Engineer: The target is a DUF4065 domain-containing protein from Eubacteriales, possibly a single domain of it: MYTVIDVAKYIILFCKEHGYSISNLKLQKLLYFVQAQFLLIRNQPAFKETIEAWDFGPVVPVAYQFFKFWGNAEIPSLVAEGAKEKILESDQAVMNEILEECAPYPASRLVEITHRQTPWREAYQKNRNNIITQMSIEEYFKNN

The binder is a nanobody, numbered sequentially along its chain, and it starts as: EVQLVESGGGLVQAGGSLRLSCVASGITSGIDYMAWYRQPPGNERDWVATIGRFLPFYADSVKGRFTVSRDNAKNTLYLQMNSLEPEDTATYYCWDIKRKIWGQGTLVTVSS

Predicted structure:
């Protein structure tokens, strides 16, 4: 299990190495899918930090606050230096599998997809930051 | 042994809708990476849509009209086809990407 910041830096590095854009909004969606991947493949979360249902999809507030300095801009590669050294190689393979699927999409498409999926849709309430539980993520993606 | 069986094809007027199903038998771990292809009369098979573990992908010609989905409790892949056009006339095949197995196909005919 990792801190969400270490996972976020790995995601940023992956995007940079593959020529994909990465903003704070997109990062939050990719963190959500990495967590879902770990719950399915490892039967354990990648990180302990909570995921919430915000207007623009799932968000990890701890990571959101850490990266909010760049607003909606591209997050620079310098931020992700050394990220691979924090993640075990076997866990890098698990992350890479889902990042290869999800990271090519722009943030707006990932948001749209998460809005149609049960974990966000059933947690979301206007003007509330309800938690998206690990159980709801695991149940949805095991069945769908 | 793993087998894929498509159903739901038929004759429909332009502007209509159809829902195709692909039932996978002999699978113990669910369906993860599946695709729909179609073969218009006298032509090669064309990619239509793919569903990965979390995300769908669509050919430009069907975006906004077709929706791919899955129900792993039933080991079934779906293709919801809306706003059908005569150019959508084809035999539709499901494809298991990792196992490299085709279904037998189901014919969709869209009349003008």
């Amino acid at each position: 299990m990792y801190t969400v910041i270490d996972v976020a830096k790995y995601i940023i590095l992956f995007c940079k190495e593959h020529g994909y854009s990465i903003s704070n909004l997109k990062l939050q969606k990719l963190l959500y899918f990495v967590q879902a991947q770990f719950l399915l493949i490892r039967n354990q979360p990648a990180f302990k930090e909570t995921i919430e249902a915000w207007d623009f999809g799932p968000v990890v507030p701890v990571a959101y606050q850490f990266f909010k300095f760049w607003g909606n801009a591209e997050i620079p590669s310098l931020v992700a230096e050394g990220a691979k050294e924090k993640i075990l190689e076997s866990d890098q393979a698990v992350m890479n599998e889902i990042l290869e699927e999800c990271a090519p999409y722009p943030a707006s498409r990932l948001v749209e997809i998460t809005h149609r999926q049960t974990p966000w849709r059933e947690a979301y309430q206007k003007n509330r930051n309800n938690i998206i539980t690990q159980m709801s993520i695991e149940e949805y993606f095991k069945n769908n | 042994e793993v087998q894929l069986v498509e159903s739901g094809g038929g004759l429909v007027q332009a502007g209509g809708s159809l829902r195709l199903s692909c039932v996978a038998s002999g699978i113990t771990s669910g369906i993860d990476y599946m695709a729909w292809y179609r073969q218009p009369p006298g032509n090669e098979r064309d990619w239509v849509a793919t569903i990965g573990r979390f995300l769908p992908f669509y050919a430009d010609s069907v975006k906004g009209r077709f929706t791919v989905s899955r129900d792993n409790a039933k080991n079934t892949l779906y293709l919801q086809m809306n706003s059908l056009e005569p150019e959508d006339t084809a035999t539709y095949y499901c494809w298991d990407i990792k196992r490299k197995i085709w279904g037998q196909g189901t014919l969709v005919t869209v009349s003008s």

Where does it sit?

Analyst: On a mostly helical surface. In the binder's CDR2, Phe54 lies against target Phe33, Ala36, Gln37, Leu40, Ile98 and Phe141, with Leu55 alongside. Target Glu101 hydrogen-bonds to that loop's backbone and to binder Tyr33, while binder Arg53 and Lys98 pair with target Glu97. Framework residues Arg70 and Asn72 meet the target's C-terminal end. Every structure, gain and loss here is a computed estimate, not a measurement.

Engineer: What does G52N do in CDR2?

Analyst: The calculation disfavors it. Binder Gly52 only grazes target Glu101, and with asparagine there the mutant has no reliable placement. The contacts don't explain why.

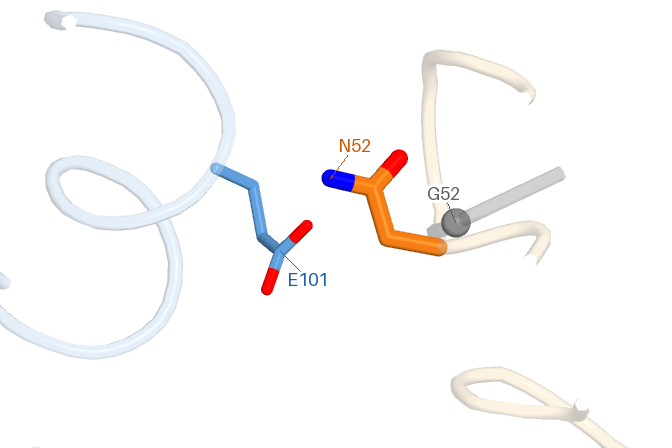
G52N beside target Glu101, with the old side chain in gray, the new one in orange and target residues in blue. These views use one predicted model apiece and draw its polar contacts as dashes; some don't hold up in repeat predictions, and the text doesn't count them.

Engineer: And Y33F+R53N+L55S, spanning CDR1 and CDR2?

Analyst: That is disfavored too, and its position on the target is uncertain. The edits remove the hydroxyl of binder Tyr33, which bonds to target Glu101, the charge of Arg53, and the hydrophobic bulk of Leu55. Any of these could matter.

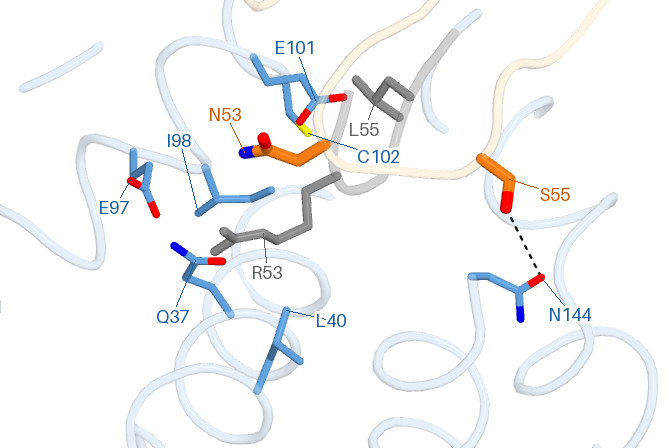
R53N+L55S near target Gln37, Glu97, Glu101 and Cys102.

Engineer: How does F54Y fare?

Analyst: It comes out disfavored against the starting design. Binder Phe54 occupies a largely hydrophobic pocket, and the tyrosine mutant yields no dependable structure. The added hydroxyl may lack room or a polar partner there.

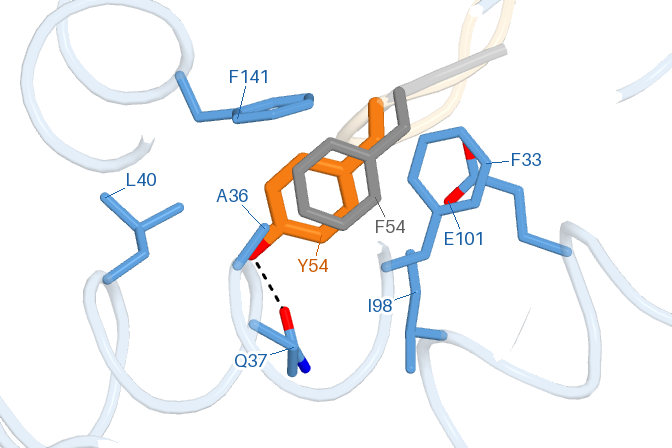
F54Y among target Phe33, Ala36, Leu40, Ile98 and Phe141.

Engineer: What about P56F, further along the loop?

Analyst: The calculation favors it, making it the current lead. Binder Pro56 offers a backbone hydrogen bond to target Tyr105, whereas phenylalanine rests against target Ile113 and Arg116. Binder Phe54 gains side-chain contact with target Glu101 as Phe57 loses it, and Arg53 drops its salt bridge to Glu97. The newly covered surface probably outweighs those losses.

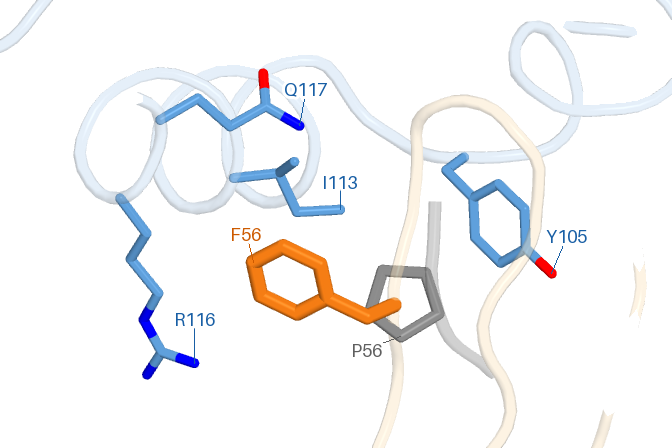
P56F with target Tyr105, Ile113, Arg116 and Gln117.

Engineer: Suppose that position then takes F56K?

Analyst: Lysine is disfavored, so phenylalanine stays. No trustworthy complex emerges. I infer that trading the ring on target Ile113 for a positive charge near target Arg116 suits neither neighbor.

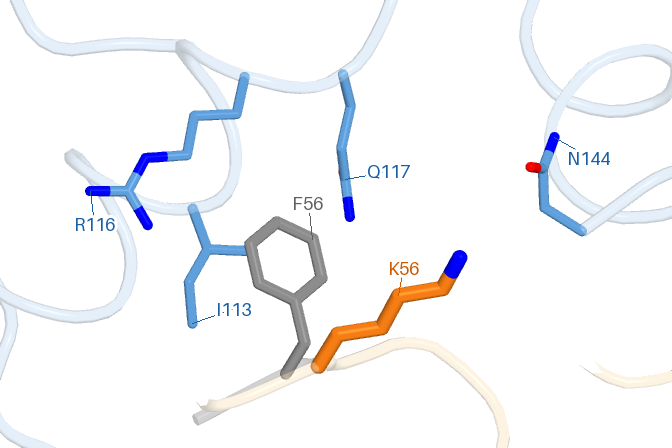
F56K near target Ile113, Arg116 and Gln117.

Engineer: What happens with G30R in CDR1?

Analyst: It is strongly favored and joins P56F in the current lead. Binder Gly30 has no lasting contact, but arginine lies along target Leu40 and hydrogen-bonds to the backbone of target Phe141 and Lys142. Its long chain and donor-rich tip seem well suited to the carbonyls at that helix end. Binder Arg53 also recovers its salt bridge, though Phe54 leaves target Leu40.

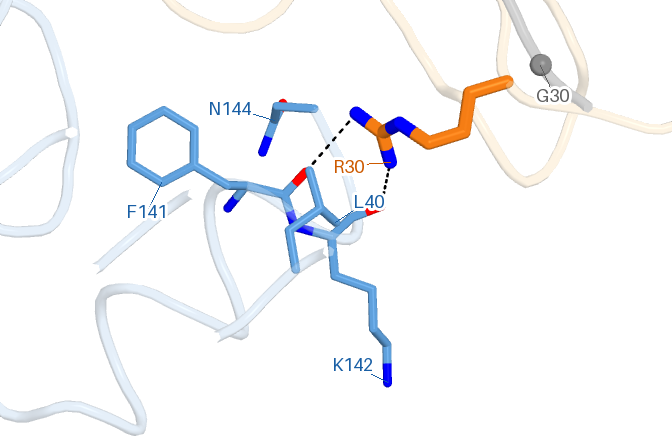
G30R with target Leu40, Phe141 and Lys142.

Engineer: How is L55P in CDR2?

Analyst: Heavily disfavored, with no clear binding geometry. Binder Leu55 nestles among target Phe33, Glu101, Cys102, Tyr105, Leu110 and Ile113, and its backbone bonds to Glu101. Proline has less reach and no amide hydrogen to donate, so it plausibly spoils both roles.

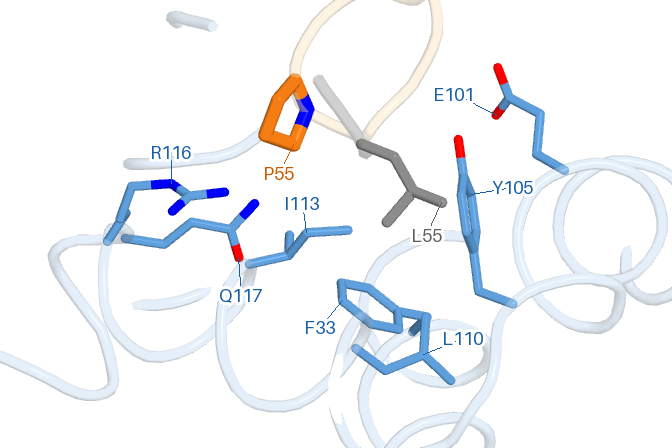
L55P near target Phe33, Glu101, Tyr105, Leu110 and Ile113.

Engineer: And R53L?

Analyst: The calculation disfavors that by a wide margin. Binder Arg53 hydrogen-bonds to target Gln37, touches Leu40 and forms a salt bridge with Glu97. Leucine keeps the backbone bond to target Glu101 and leans on Glu97, Ile98 and Glu101, but cannot supply the polar side-chain links. Binder Arg30 also loses its hydrogen bonds. Hydrophobic contact appears a poor substitute here.

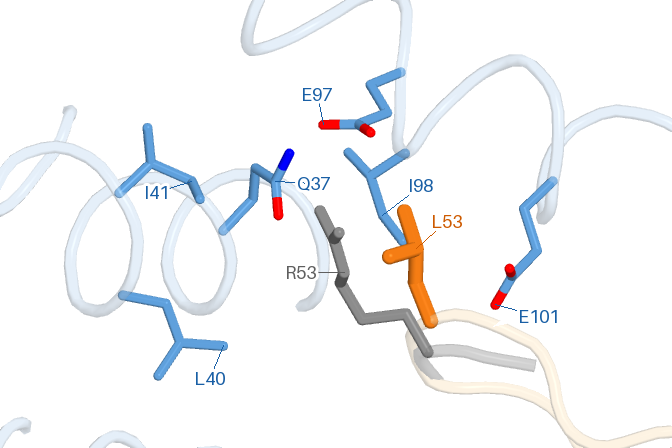
R53L with target Gln37, Leu40, Glu97, Ile98 and Glu101.

Engineer: What comes of G52E+R53Y+L55T?

Analyst: The combination is strongly disfavored, and the mutant finds no settled position. It could put an acid beside target Glu101, and it removes the charge facing target Glu97 and shortens the hydrophobic side chain at binder position 55. Their effects can't be separated here.

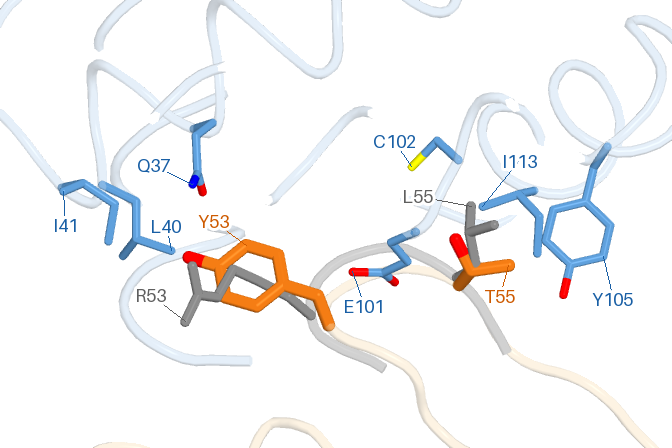
R53Y+L55T laid onto the earlier design's pose, near target Gln37, Leu40, Glu101 and Tyr105.

Engineer: What does the calculation make of L55I?

Analyst: It strongly disfavors it. Isoleucine keeps the backbone bond and still meets target Glu101 and Tyr105, but loses Phe33, Cys102, Leu110 and Ile113. Binder Phe57 picks up target Ile113, while Arg30 loses its hold on the target. Since leucine and isoleucine are isomers, shape is the likely issue: branching next to the backbone may keep the side chain from seating fully.

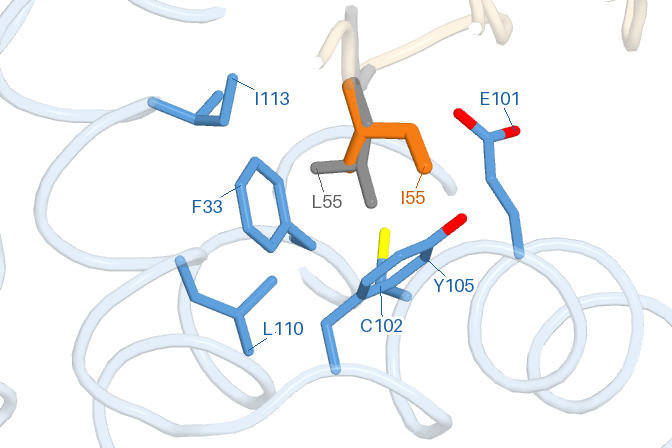
L55I among target Phe33, Glu101, Cys102, Tyr105, Leu110 and Ile113.

Engineer: And L55T on its own?

Analyst: Threonine is disfavored, though less severely. It retains the backbone bond, adds a side-chain hydrogen bond to target Glu101 and touches Ile113. That may partly offset losing target Phe33, Cys102, Tyr105 and Leu110.

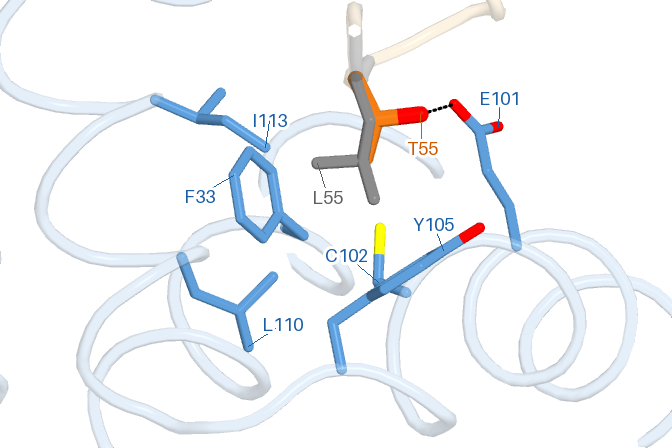
L55T with target Phe33, Glu101, Leu110 and Ile113.

Engineer: What about L55Y?

Analyst: This mutant is sharply disfavored. Its placement is too uncertain to read contacts from, but tyrosine may simply be too large for the space binder Leu55 fills.

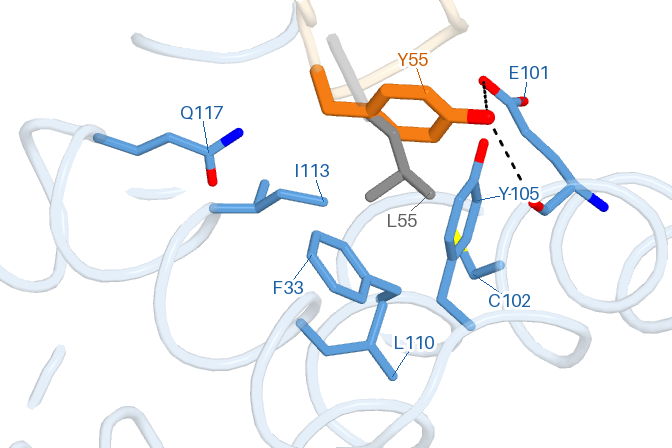
L55Y near target Phe33, Cys102, Tyr105, Leu110 and Ile113.

Engineer: How does F57A compare with the current lead?

Analyst: The calculation disfavors it. Binder Phe57 rests on target Tyr105 and Arg109, while alanine merely brushes Arg109. An aromatic face suits both a tyrosine ring and an arginine side chain, so losing it probably explains the decline.

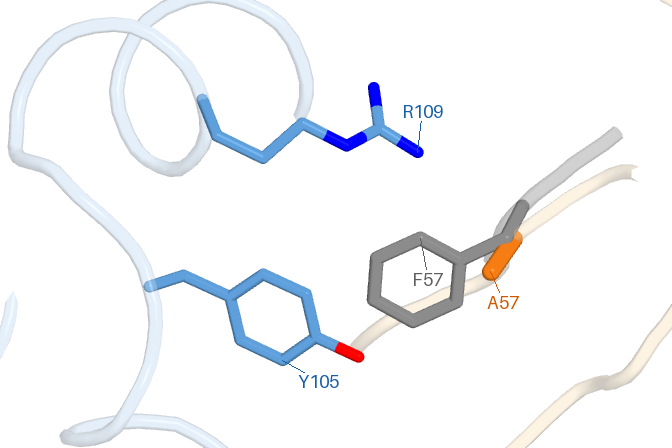
F57A beside target Tyr105 and Arg109.

Engineer: And L55A+F56E+F57S?

Analyst: Together they are strongly disfavored, leaving no credible model of the complex. The binder gives up consecutive hydrophobic side chains that cover the target from Tyr105 to Arg116. Any attraction between the new glutamate and target Arg116 apparently fails to compensate, though no single edit can be blamed.

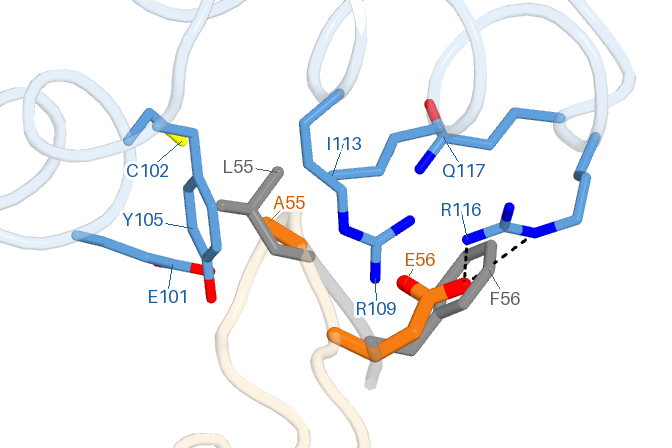
L55A+F56E near target Glu101, Tyr105, Ile113 and Arg116.

Engineer: What does R53Q give?

Analyst: A strongly disfavored mutant. Glutamine preserves the hydrogen bond to target Gln37 and the backbone bond to Glu101, and it contacts Ile98, but the salt bridge to Glu97 is gone. Binder Phe54 also replaces Arg30 on target Leu40. Taken with R53L, this suggests that positive charge matters at binder position 53.

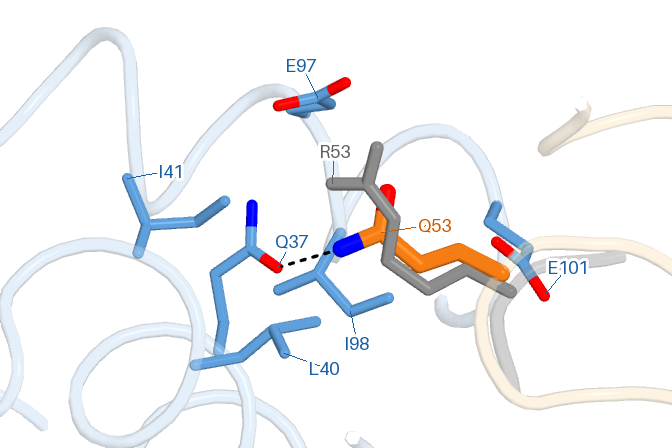
R53Q with target Gln37, Leu40, Glu97, Ile98 and Glu101.

Engineer: How about F54L?

Analyst: The calculation comes down against it. Leucine still reaches target Phe33, Ala36, Ile98 and Phe141, but loses Gln37, the side-chain contact with Glu101 and the backbone bond to Gln117. Binder Leu55 also slips off target Tyr105 and Leu110, and Arg30 loses its bond to Lys142. Phenylalanine seems both to fill the pocket and to position its neighbors.

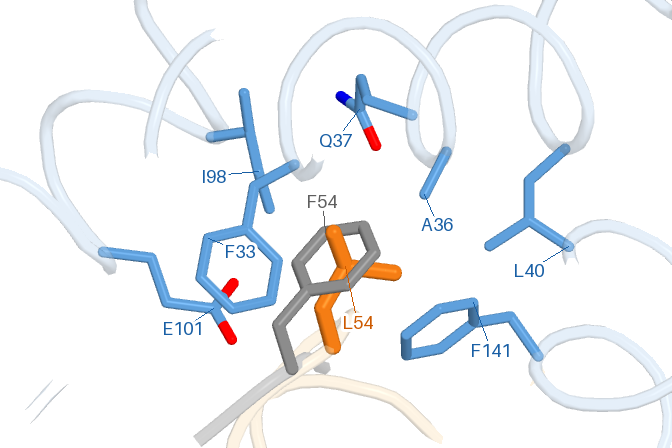
F54L among target Phe33, Ala36, Gln37, Ile98 and Phe141.

Engineer: And G52N+R53K+Y58E?

Analyst: This set is favored by the calculation and becomes the current lead. Binder Asn52 now sits against target Glu101. Lys53 keeps arginine's links to target Gln37, Glu97 and Glu101, trading Leu40 for Ile98. Where binder Tyr58 only skims target Arg116, glutamate forms a salt bridge with it. Elsewhere, binder Lys63 pairs with target Glu112, Phe56 reaches Gln117, and Phe54 shifts its side-chain contact from Glu101 back to Leu40.

Better charge matching is a plausible reason, but no edit earns the credit alone. G52N by itself is disfavored in the starting design, so here it is either helped by its surroundings or carried by the other edits.

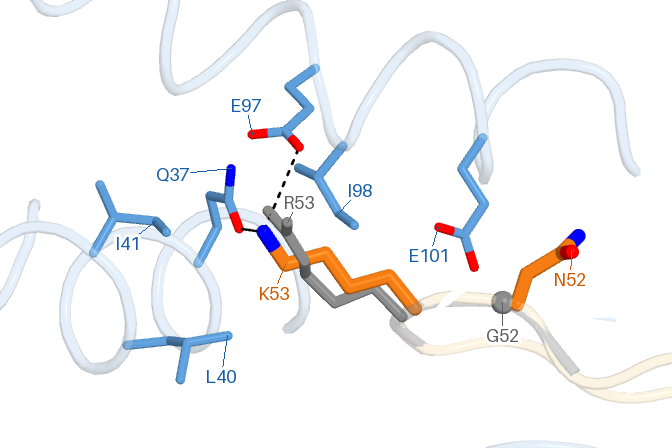
G52N+R53K with target Gln37, Glu97, Ile98 and Glu101.

Engineer: Which design is best overall?

Analyst: That one, carrying G30R+G52N+R53K+P56F+Y58E. The calculation strongly favors it over the start and models its interface with confidence, though whether it really binds is unknown. Its sequence is: EVQLVESGGGLVQAGGSLRLSCVASGITSRIDYMAWYRQPPGNERDWVATINKFLFFEADSVKGRFTVSRDNAKNTLYLQMNSLEPEDTATYYCWDIKRKIWGQGTLVTVSS

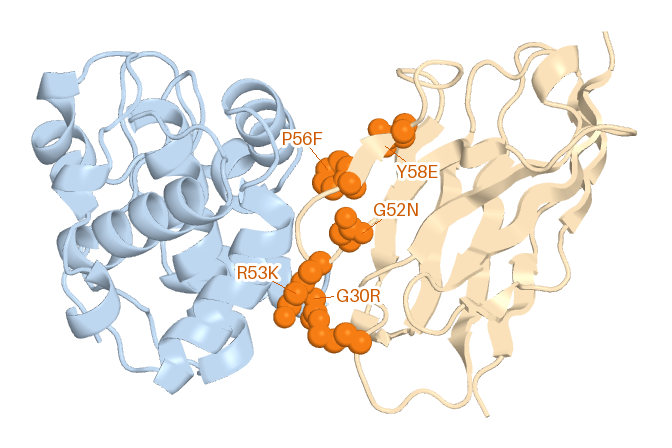
The whole final complex, with the target in pale blue, the binder in pale orange and the side chains that differ from the start as orange spheres.

Engineer: So what does this target want from a binder?

Analyst: The predictions favor a hydrophobic CDR2 core with closely matched shapes. That means phenylalanine at binder position 54 for the pocket around target Phe33 and Phe141, leucine at 55 reaching target Leu110, and aromatic rings at 56 and 57 over target Ile113, Arg116, Tyr105 and Arg109. The loop's backbone and binder Tyr33 keep their hydrogen bonds to target Glu101 in the best design.

Around that core, the predictions favor arginine at binder position 30 for the backbone of target Phe141 and Lys142, and a positive side chain at 53 facing target Glu97. Glutamate at 58 complements target Arg116, but like Asn52 and Lys53 it has support only in combination.

They disfavor neutral replacements at 53, tyrosine or leucine at 54, lysine at 56 and alanine at 57. Above all, avoid disturbing binder Leu55, where every replacement examined, even isoleucine, is predicted to do worse.